# Recognition of a helical face on a bacterial ABM domain-containing protein

The antibody Fv in this study covered a largely helical surface of its target, a bacterial ABM domain-containing protein. Glutamates lay there among leucines, alanines and prolines, while neighbouring strands added a phenylalanine and a methionine.

Target sequence: MSQFTNIAFIRARSGKTEVLGQQLMSLIAPSRHEPGCLAYTIHQGRDEPNEWFIHEVWRSPEDLAAHLERPYVKAFLAQLPALMDGEIDMRAFQLIDLEPA

Starting heavy and light variable domains: VH: EVQLVESGAEVKKPGSSVKVSCKASGGSIRHYIHSWVRQAPGQGLEWMGRIIAVLGSRRYAQKFQGRVTITADESTSTAYMELSSLRSEDTAVYYCARKHLLRPDSNKEYWGQGTTVTVSS VL: QSALTQPASVSGSLGQSVTISCTGTSSDVRGYSVVSWYQQHPGKAPNLMIYDTNRPSGVSNRFSGSKSGNTASLTISGLQAEDEADYYCSSLGSNNVYVFGGGTKLTVL

Predicted structure:
């Protein structure tokens, strides 16, 4: 019953903030339709609007691994050098909550 | 540039185990998919499993479930495959391969030279 | 588990085109599944030629991949002697398992 949380930070190149946001938003619907996806949301920095992150919750790390191999995700990753400053900073998390009843 | 160097050939007895190493020459293995593929003499390619260190994710082919363990050591940039309870049918060349999880040139794969494991009495 | 079916052998003449098929289930080929193609010369490690329908950098544009129904296809145009090799398809299906086809020996006549 362990949910797998992934946070992927992506910084836009100068002048690419809106285009990067549009490309990130295009991932939402297909990602949420994948069987293992429990949540998928896009966040923009309030003080640093060039900074974005994806908040993803998957049933397992294997479901995220399969997601990253999908053609539509690979197509997005191929566009990133033109849109992104630096590299994706991907960090994995484990949900910590009250013990279930 | 990345080169994958596998450990040397091994001759093993039935019932023993083998652990093949795969050392990457260029940097961290954290953001790579490391896969193991074997090929018995005169036969096709057979996928054994893979590890993705940044996700803590391992997958094994059903045929090898319970006999194969794939691990990674980030400090030495080395992936390992251990196959237990060896039989003569496990005689094969064992390849490691890897590709980057996130880079735009993500369709490049790097392959080791292969490790020959011979299982005989 | 799932099997990908390839013809055991195909042949073609220098300068012609050849197509190698790879047939599986819908979970192996259709939808979100990724089908890849590998070339292997004798004594060498496999080499990725096609990822899904895309060609990795450095691979000749004579190689192309397509999918239709439950079948993926590798097409090699302008056959050259060095194209003589074994070719394998592989699939990462929606069940998160990789599988290889049985392989196809290409003979260039």
């Amino acid at each position: 019953m362990s949910q797998f949380t992934n946070i992927a930070f992506i910084r836009a190149r100068s002048g690419k903030t809106e285009v990067l946001g549009q490309q990130l938003m295009s991932l939402i619907a297909p990602s949420r339709h994948e069987p293992g996806c429990l949540a998928y949301t896009i966040h923009q920095g309030r003080d640093e609007p060039n900074e974005w992150f994806i908040h993803e919750v998957w049933r397992s790390p294997e479901d995220l691994a399969a997601h990253l191999e999908r053609p539509y995700v690979k197509a997005f990753l191929a566009q990133l050098p033109a849109l992104m400053d630096g590299e994706i900073d991907m960090r994995a998390f484990q949900l910590i909550d009250l013990e279930p009843a | 540039e990345v080169q994958l160097v596998e450990s040397g050939a091994e001759v093993k007895k039935p019932g023993s185990s083998v652990k093949v190493s795969c050392k990457a020459s260029g940097g961290s293995i954290r953001h790579y998919i490391h896969s193991w593929v074997r090929q018995a003499p005169g036969q096709g390619l057979e996928w054994m499993g893979r590890i993705i260190a940044v996700l803590g994710s391992r997958r094994y082919a059903q045929k090898f479930q319970g006999r194969v363990t794939i691990t990674a050591d980030e400090s030495t940039s080395t992936a390992y495959m251990e196959l237990s309870s060896l039989r003569s049918e496990d005689t094969a060349v064992y390849y490691c391969a890897r590709k980057h999880l996130l880079r735009p040139d993500s369709n490049k794969e790097y392959w080791g030279q292969g490790t020959t494991v011979t299982v005989s009495s | 588990q799932s099997a990908l079916t390839q013809p055991a052998s195909v042949s073609g003449s220098l300068g012609q085109s050849v197509t190698i098929s790879c047939t599986g289930t819908s979970s192996d080929v259709r939808g979100y599944s990724v089908v890849s193609w590998y070339q292997q010369h004798p004594g060498k490690a496999p080499n990725l030629m096609i990822y899904d329908t895309n060609r990795p950098s450095g691979v000749s544009n004579r190689f192309s991949g397509s999918k239709s129904g439950n079948t993926a296809s590798l097409t090699i145009s302008g056959l050259q002697a060095e194209d003589e090799a074994d070719y394998y398809c592989s699939s990462l299906g929606s069940n998160n398992v990789y599988v290889f086809g049985g392989g196809t020996k290409l003979t260039v006549l």

Every structure, and every gain, loss or tie in binding, was computed rather than measured. Numbering runs sequentially along each chain. Binder residues are marked heavy or light, and unmarked residues belong to the target.

In the starting model, heavy CDR-H2 covered Phe4, Glu62, Ala65 and Met90, and CDR-H3 lay against Leu68, Leu77, Ala78 and Met90. The light chain met Arg70, Pro71, Tyr72 and Lys74, and both chains converged on Glu69. Each mutant was built on and compared with the baseline, the best design up to that point.

## 1. Light Y32W

When light Y32W was applied, predicted binding remained about the same, and the baseline stood. In CDR-L1, the tyrosine had rested against Arg70 and Tyr72, with a backbone hydrogen bond to Arg70. Tryptophan kept the packing without the bond, suggesting that either aromatic ring could serve here.

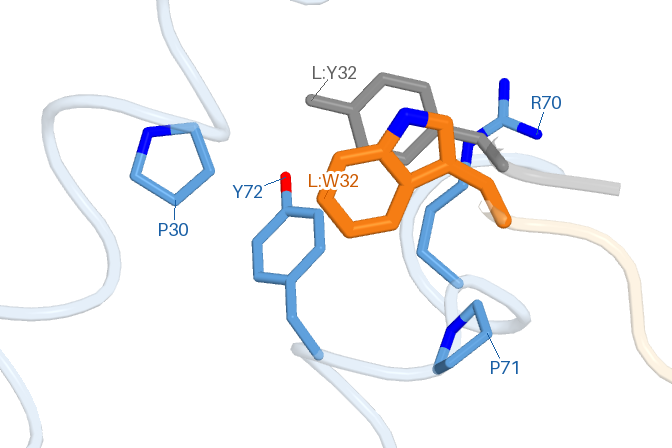
Light Y32W near Pro30, Arg70, Pro71 and Tyr72, with the old side chain gray, the new one orange and target residues blue. The close-ups each come from a single predicted structure, whose polar contacts are dashed; the text counts only contacts that most of the models share.

## 2. Heavy S57G

The heavy S57G mutant looked like a tie in the prediction and was not kept. Removing this CDR-H2 hydroxyl cost a hydrogen bond to Glu62, and glycine only grazed Pro61 and Glu62. New contacts may have compensated: heavy Arg50 formed a salt bridge with Glu69, heavy Ile52 met Ala65, and light Leu92 met Arg70.

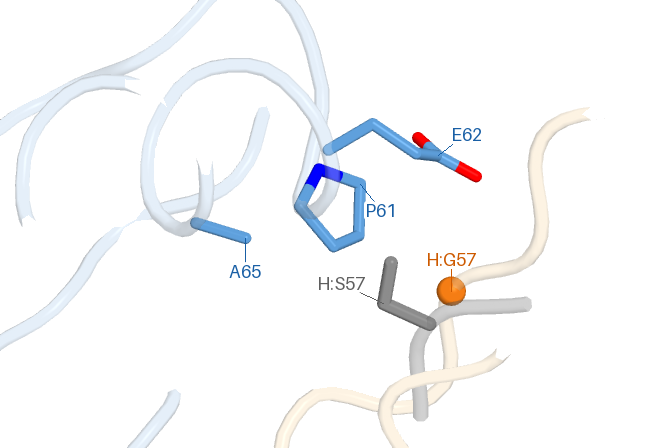
Heavy S57G beside Pro61, Glu62 and Ala65.

## 3. Heavy L101W

With heavy L101W, the modelled association deteriorated sharply, and the substitution was dropped. The CDR-H3 leucine had lain against Leu68 on a target helix. The mutant could not be placed reliably, so crowding by the bulky indole was a plausible but unconfirmed cause.

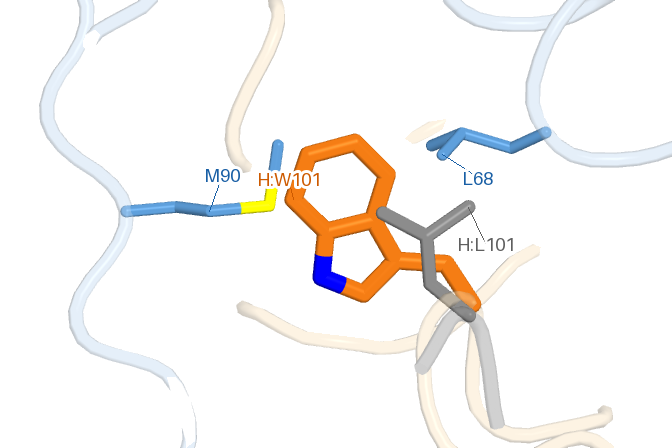
Heavy L101W with Leu68 and Met90.

## 4. Light Y51H

According to the prediction, light Y51H made the binder neither better nor worse at holding the target, so the baseline stayed. This framework tyrosine had hydrogen-bonded to the Glu69 backbone and leaned on Lys74, which the shorter histidine scarcely reached. Light Tyr32 also lost its bond to Arg70 and its contact with Tyr72, and light Val34 left Pro71. The contacts did not explain why these losses were tolerated.

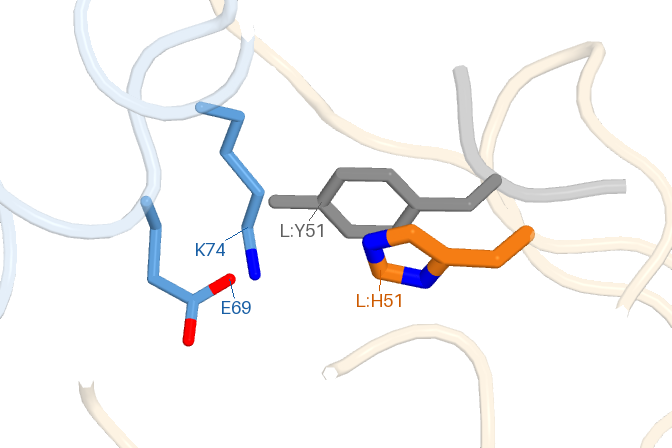
Light Y51H near Glu69 and Lys74.

## 5. Heavy V54I

The binder carrying heavy V54I outperformed the baseline in predicted binding and replaced it. Both side chains at this CDR-H2 position packed against Met90 on a target strand. Isoleucine keeps valine's branching and adds one carbon, so it probably fitted the flexible, nonpolar methionine more fully.

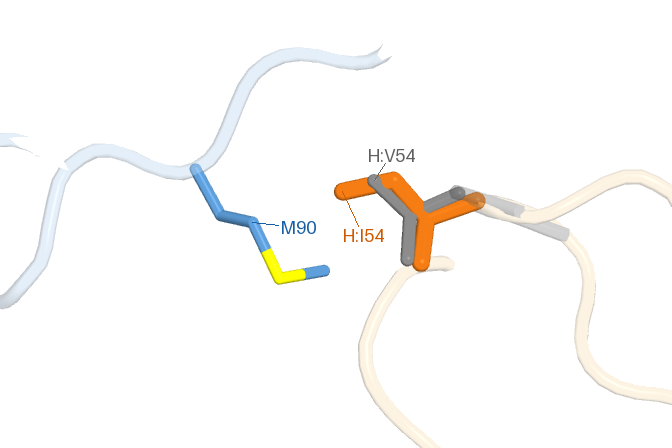
Heavy V54I beside Met90.

## 6. Light V97T

Light V97T counted as neutral for predicted binding and was not carried forward. Neither residue at this CDR-L3 position made lasting contact with the target, which probably explained why exchanging a methyl for a hydroxyl mattered little.

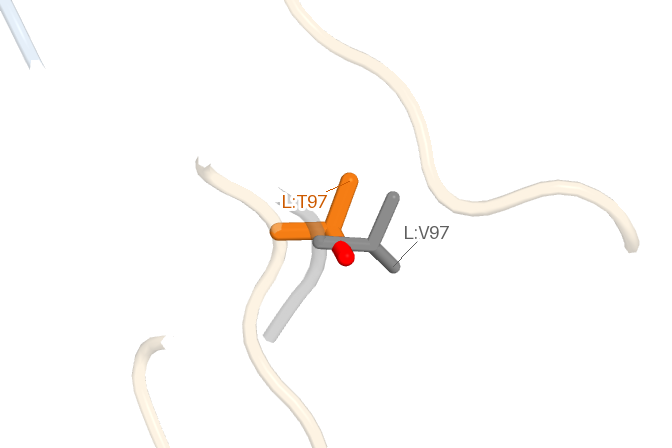
Light V97T, with no target residue close enough to be drawn.

## 7. Heavy S57N

When heavy S57N was applied, predicted binding weakened, and serine was retained. Asparagine preserved the hydrogen bond to Glu62 and added packing against Ala65, but the binder shifted. Heavy Asp105 reached Pro81 and light Tyr32 reached Pro71, while Glu69 lost its salt bridge with heavy Lys99, its packing with heavy Ile33 and its backbone bond to light Tyr51. Accommodating the larger amide apparently disturbed contacts elsewhere.

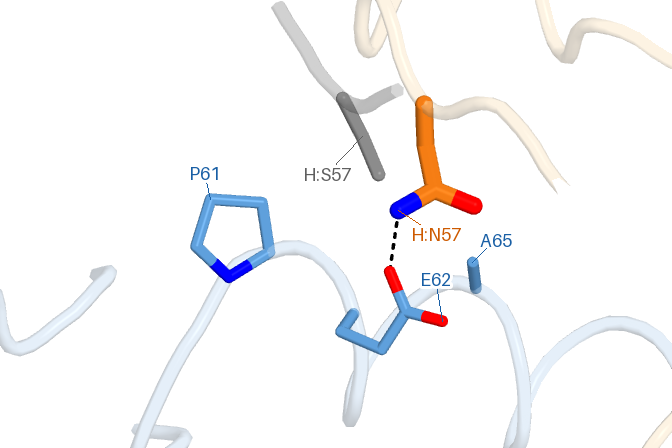
Heavy S57N with Pro61, Glu62 and Ala65.

## 8. Heavy K99G

The heavy K99G mutant looked like a step backward in the prediction and was set aside. The CDR-H3 lysine had formed a salt bridge with Glu69, whereas glycine made no lasting contact. The binder shifted, separating heavy Ile33 from Glu69 and undoing the packing of light Tyr32 on Arg70 and light Val34 on Pro71. New salt bridges, from heavy Arg50 to Glu69 and heavy Arg59 to Glu62, evidently did not make up the loss.

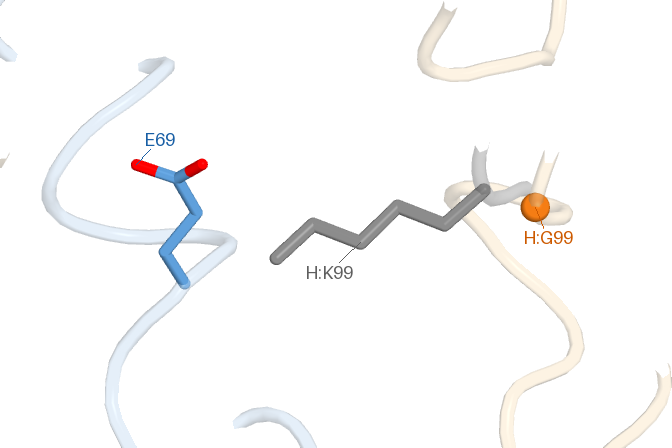
Heavy K99G near Glu69.

## 9. Heavy L101Y

With heavy L101Y, the computed association fell steeply, and leucine stayed. No dependable binding orientation emerged once tyrosine replaced the side chain that had touched Leu68. Two aromatic residues had now fared alike, suggesting a space suited to a compact aliphatic group.

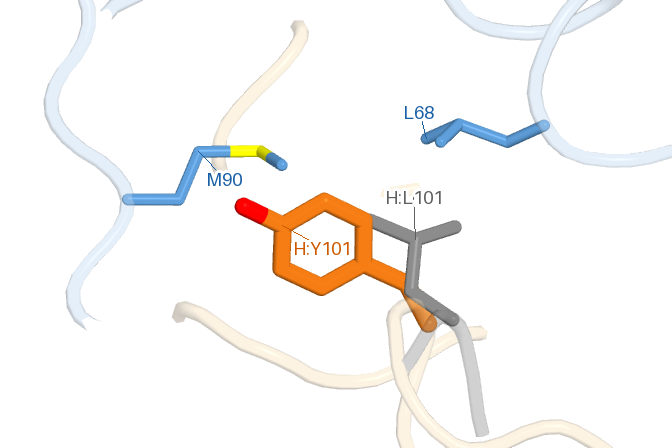
Heavy L101Y beside Leu68 and Met90.

## 10. Heavy R50V, heavy R103H and light V34K

According to the prediction, heavy R50V, heavy R103H and light V34K together made the binder far worse at holding the target, and none was kept. Heavy Arg50 in CDR-H2 had only brushed Glu62 and Ala65, as heavy Arg103 in CDR-H3 had brushed Glu87, while light Val34 in CDR-L1 had packed against Pro71. The mutant had no reliable placement. Removing positive charges near glutamates or setting a charge against proline could have been responsible, but the effects were inseparable.

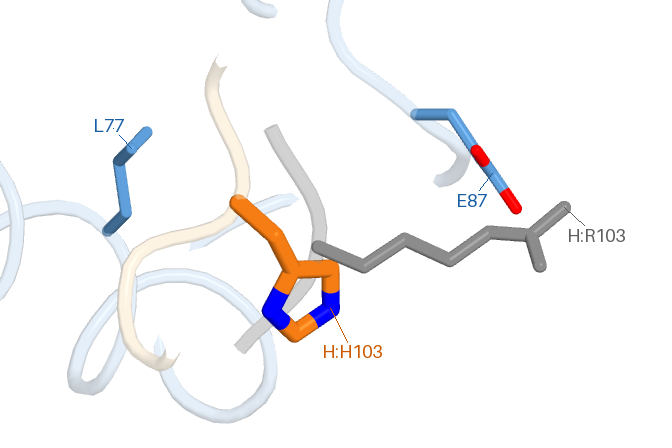
Heavy R103H near Leu77 and Glu87, with the mutant laid onto the earlier design's pose.

## 11. Heavy I33S, heavy P104G and light Y32P

The binder carrying heavy I33S, heavy P104G and light Y32P surpassed the baseline in predicted binding and took its place. Heavy Ser33 in CDR-H1 gave up isoleucine's contact with Glu69. In CDR-H3, proline had rested on Ala78 and Pro81, whereas heavy Gly104 only skimmed Leu77 and Ala78. Light Pro32 still packed against Arg70 but lacked tyrosine's backbone bond to it and its contact with Glu34.

Elsewhere, Glu69 gained a hydrogen bond from light Tyr51 and lost one from light Tyr98, and heavy Leu101 left Leu68. These changes, mostly losses, did not explain the gain. Glycine loosens a backbone and proline restricts it, so altered loop shapes may have contributed.

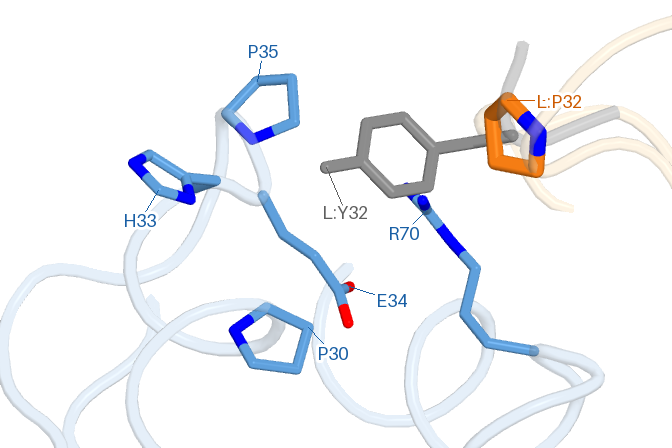
Light Y32P among Pro30, His33, Glu34, Pro35 and Arg70 of the target.

## 12. Heavy G104E, light P32Y and light N96G

Heavy G104E, light P32Y and light N96G amounted to a loss for predicted binding and were discarded. Heavy Glu104 packed against Ala78 and Pro81, where glycine had offered little, and light Tyr32 added Tyr72 to its Arg70 contact. Heavy Ser106 gained a hydrogen bond to Lys74. In CDR-L3, light Gly96 lost asparagine's faint contacts with Glu62, Ala65, Ala66 and Glu69. The added packing thus brought no net benefit, and no single substitution could be blamed.

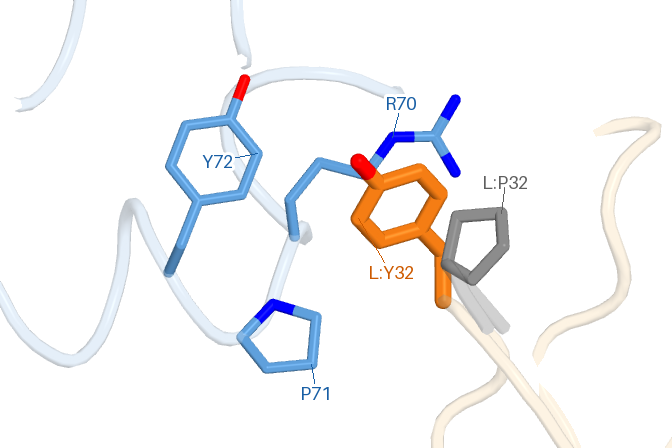
Light P32Y with Arg70, Pro71 and Tyr72.

## 13. Heavy K99T

When heavy K99T was applied, modelled binding weakened, and lysine was retained. Short, uncharged threonine could not replace the salt bridge to Glu69. Heavy Leu102 also left Leu68 and light Pro32 left Arg70, although heavy Arg59 gained a salt bridge with Glu62. Together with the glycine mutant, this pointed to a need for lysine's reach and charge.

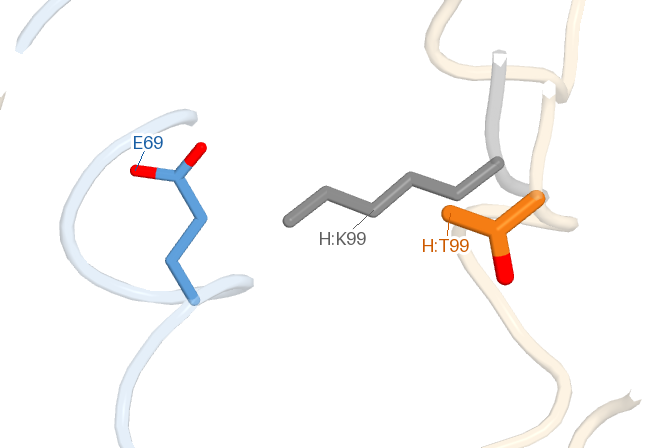
Heavy K99T beside Glu69.

## 14. Heavy S33I

The heavy S33I mutant looked like an improvement in the prediction and became the baseline. Serine had made no lasting contact, and the restored isoleucine only grazed Glu69, but heavy Leu101 regained Leu68. Isoleucine may therefore have helped by supporting CDR-H3. The result also implied that the gain in mutant 11 came from heavy P104G, light Y32P or both.

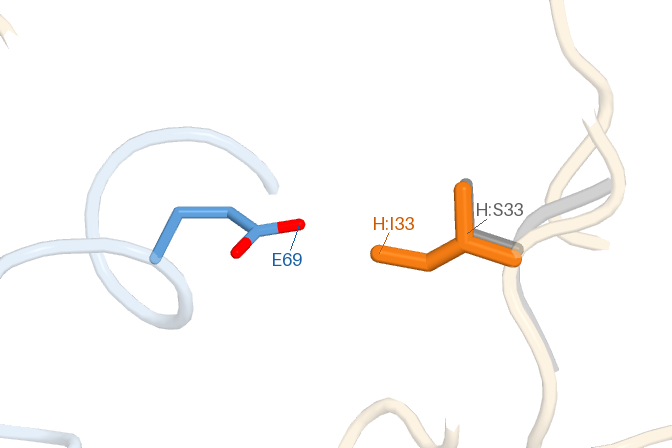
Heavy S33I near Glu69.

## 15. Heavy I54N, heavy S57M and light Y98W

With heavy I54N, heavy S57M and light Y98W, the predicted association deteriorated greatly, and the baseline stood. Polar heavy Asn54 kept little of the packing against Met90, and heavy Met57 traded the Glu62 hydrogen bond for contact with Pro61 and Ala65. Light Trp98 in CDR-L3, like tyrosine, hardly met Glu69. Heavy Arg50 gained a salt bridge with Glu62, but heavy Leu55 left Phe4 and Ala65, and heavy Leu101 lost a backbone bond to Lys74. Disrupted nonpolar packing by CDR-H2 was a likely contributor.

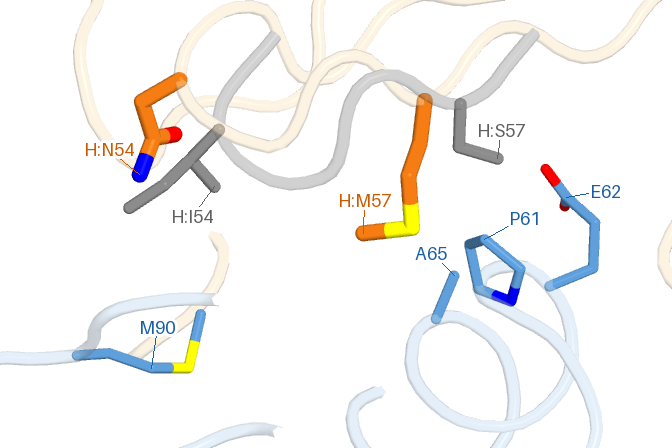
Heavy S57M and I54N with Pro61, Glu62, Ala65 and Met90.

## 16. Light Y51Q, D52V and Y98K

According to the prediction, light Y51Q, D52V and Y98K left the binder much worse at holding the target, and all were dropped. Light Tyr51 had hydrogen-bonded to the side chain and backbone of Glu69 and leaned on Lys74. Light Asp52 in CDR-L2 had rested on Pro71, and light Tyr98 had brushed Glu69. None of the replacements held a steady contact, and the binder sat differently, suggesting that the original group helped to orient it.

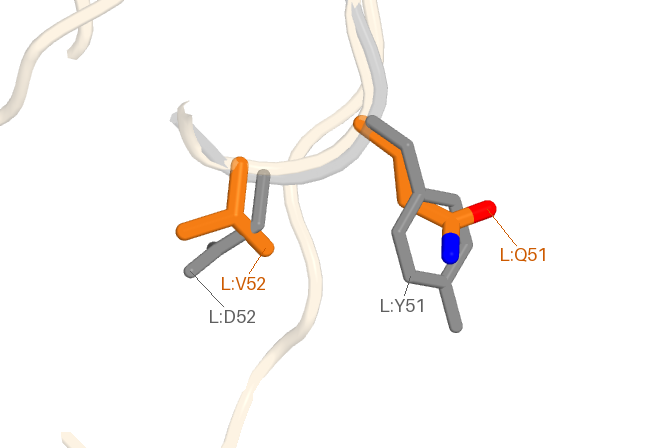
Light Y51Q and D52V, with the old binder laid onto the new pose and no target residue close enough to be drawn.

## 17. Heavy L55I, S57R and R58I

The binder carrying heavy L55I, S57R and R58I fell far short of the baseline in predicted binding and was not kept. Within CDR-H2, heavy Ile55 retained Phe4 but exchanged Ala65 for Pro61. Heavy Arg57 replaced the hydrogen bond to Glu62 with a salt bridge and touched Pro61, while heavy Ile58 lost a slight contact with Glu62. Heavy Ile33 settled against Glu69 and light Pro32 gained a backbone bond to Arg70, but light Tyr51 lost its bond to the Glu69 side chain. The contacts did not explain so large a decline, although bulk at heavy position 57 may have contributed.

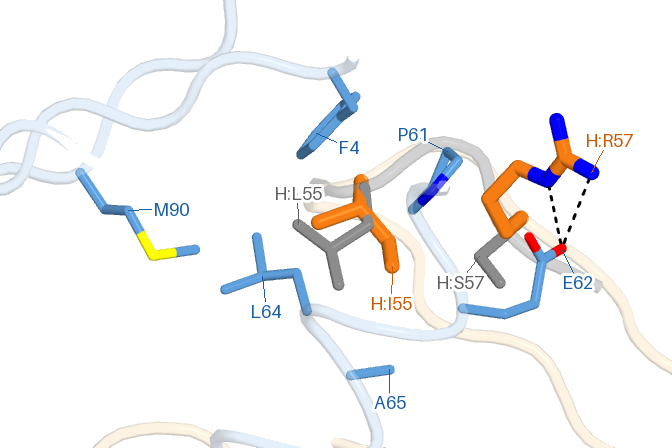
Heavy L55I and S57R among Phe4, Pro61, Glu62, Leu64, Ala65 and Met90.

## The best design and the target's preferences

Mutant 14 ranked highest, with a confidently modelled interface and predicted binding far better than that of the start. It differed from the start by heavy V54I, heavy P104G and light Y32P.

Final sequences: VH: EVQLVESGAEVKKPGSSVKVSCKASGGSIRHYIHSWVRQAPGQGLEWMGRIIAILGSRRYAQKFQGRVTITADESTSTAYMELSSLRSEDTAVYYCARKHLLRGDSNKEYWGQGTTVTVSS VL: QSALTQPASVSGSLGQSVTISCTGTSSDVRGPSVVSWYQQHPGKAPNLMIYDTNRPSGVSNRFSGSKSGNTASLTISGLQAEDEADYYCSSLGSNNVYVFGGGTKLTVL

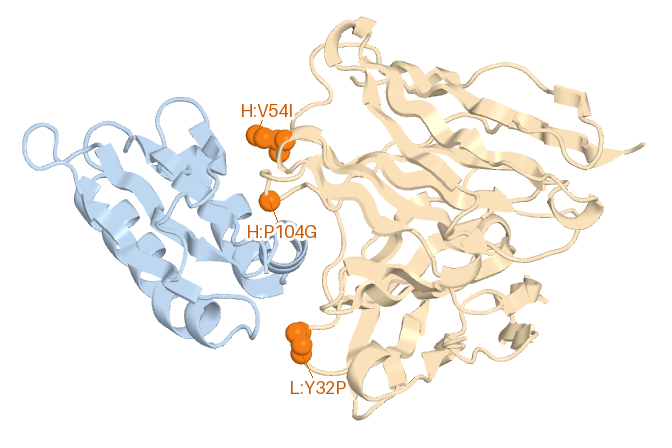
The whole final complex, with the target pale blue, the binder pale orange and side chains that differ from the start as orange spheres.

The predictions favored aliphatic side chains over the target's nonpolar patch: heavy Ile54 on Met90, heavy Leu55 on Phe4 and Ala65, heavy Leu101 on Leu68, and heavy Leu102 on Leu68, Ile88 and Met90. At Glu69 they favored the long, positive heavy Lys99. Light Tyr51 supplied hydrogen bonds there, although histidine was tolerated in the starting design. Near Glu62, heavy position 57 suited a small residue, serine or glycine. Isoleucine was preferred to serine at heavy position 33, and heavy Gly104 and light Pro32 were favored as a pair whose separate contributions remained unknown.

The predictions disfavored aromatic rings at heavy position 101, short neutral residues at heavy position 99 and, less certainly, anything larger than serine at heavy position 57. They also disfavored combined substitutions that loosened CDR-H2 from the nonpolar patch or stripped the light chain of its contacts with Glu69, Pro71 and Lys74.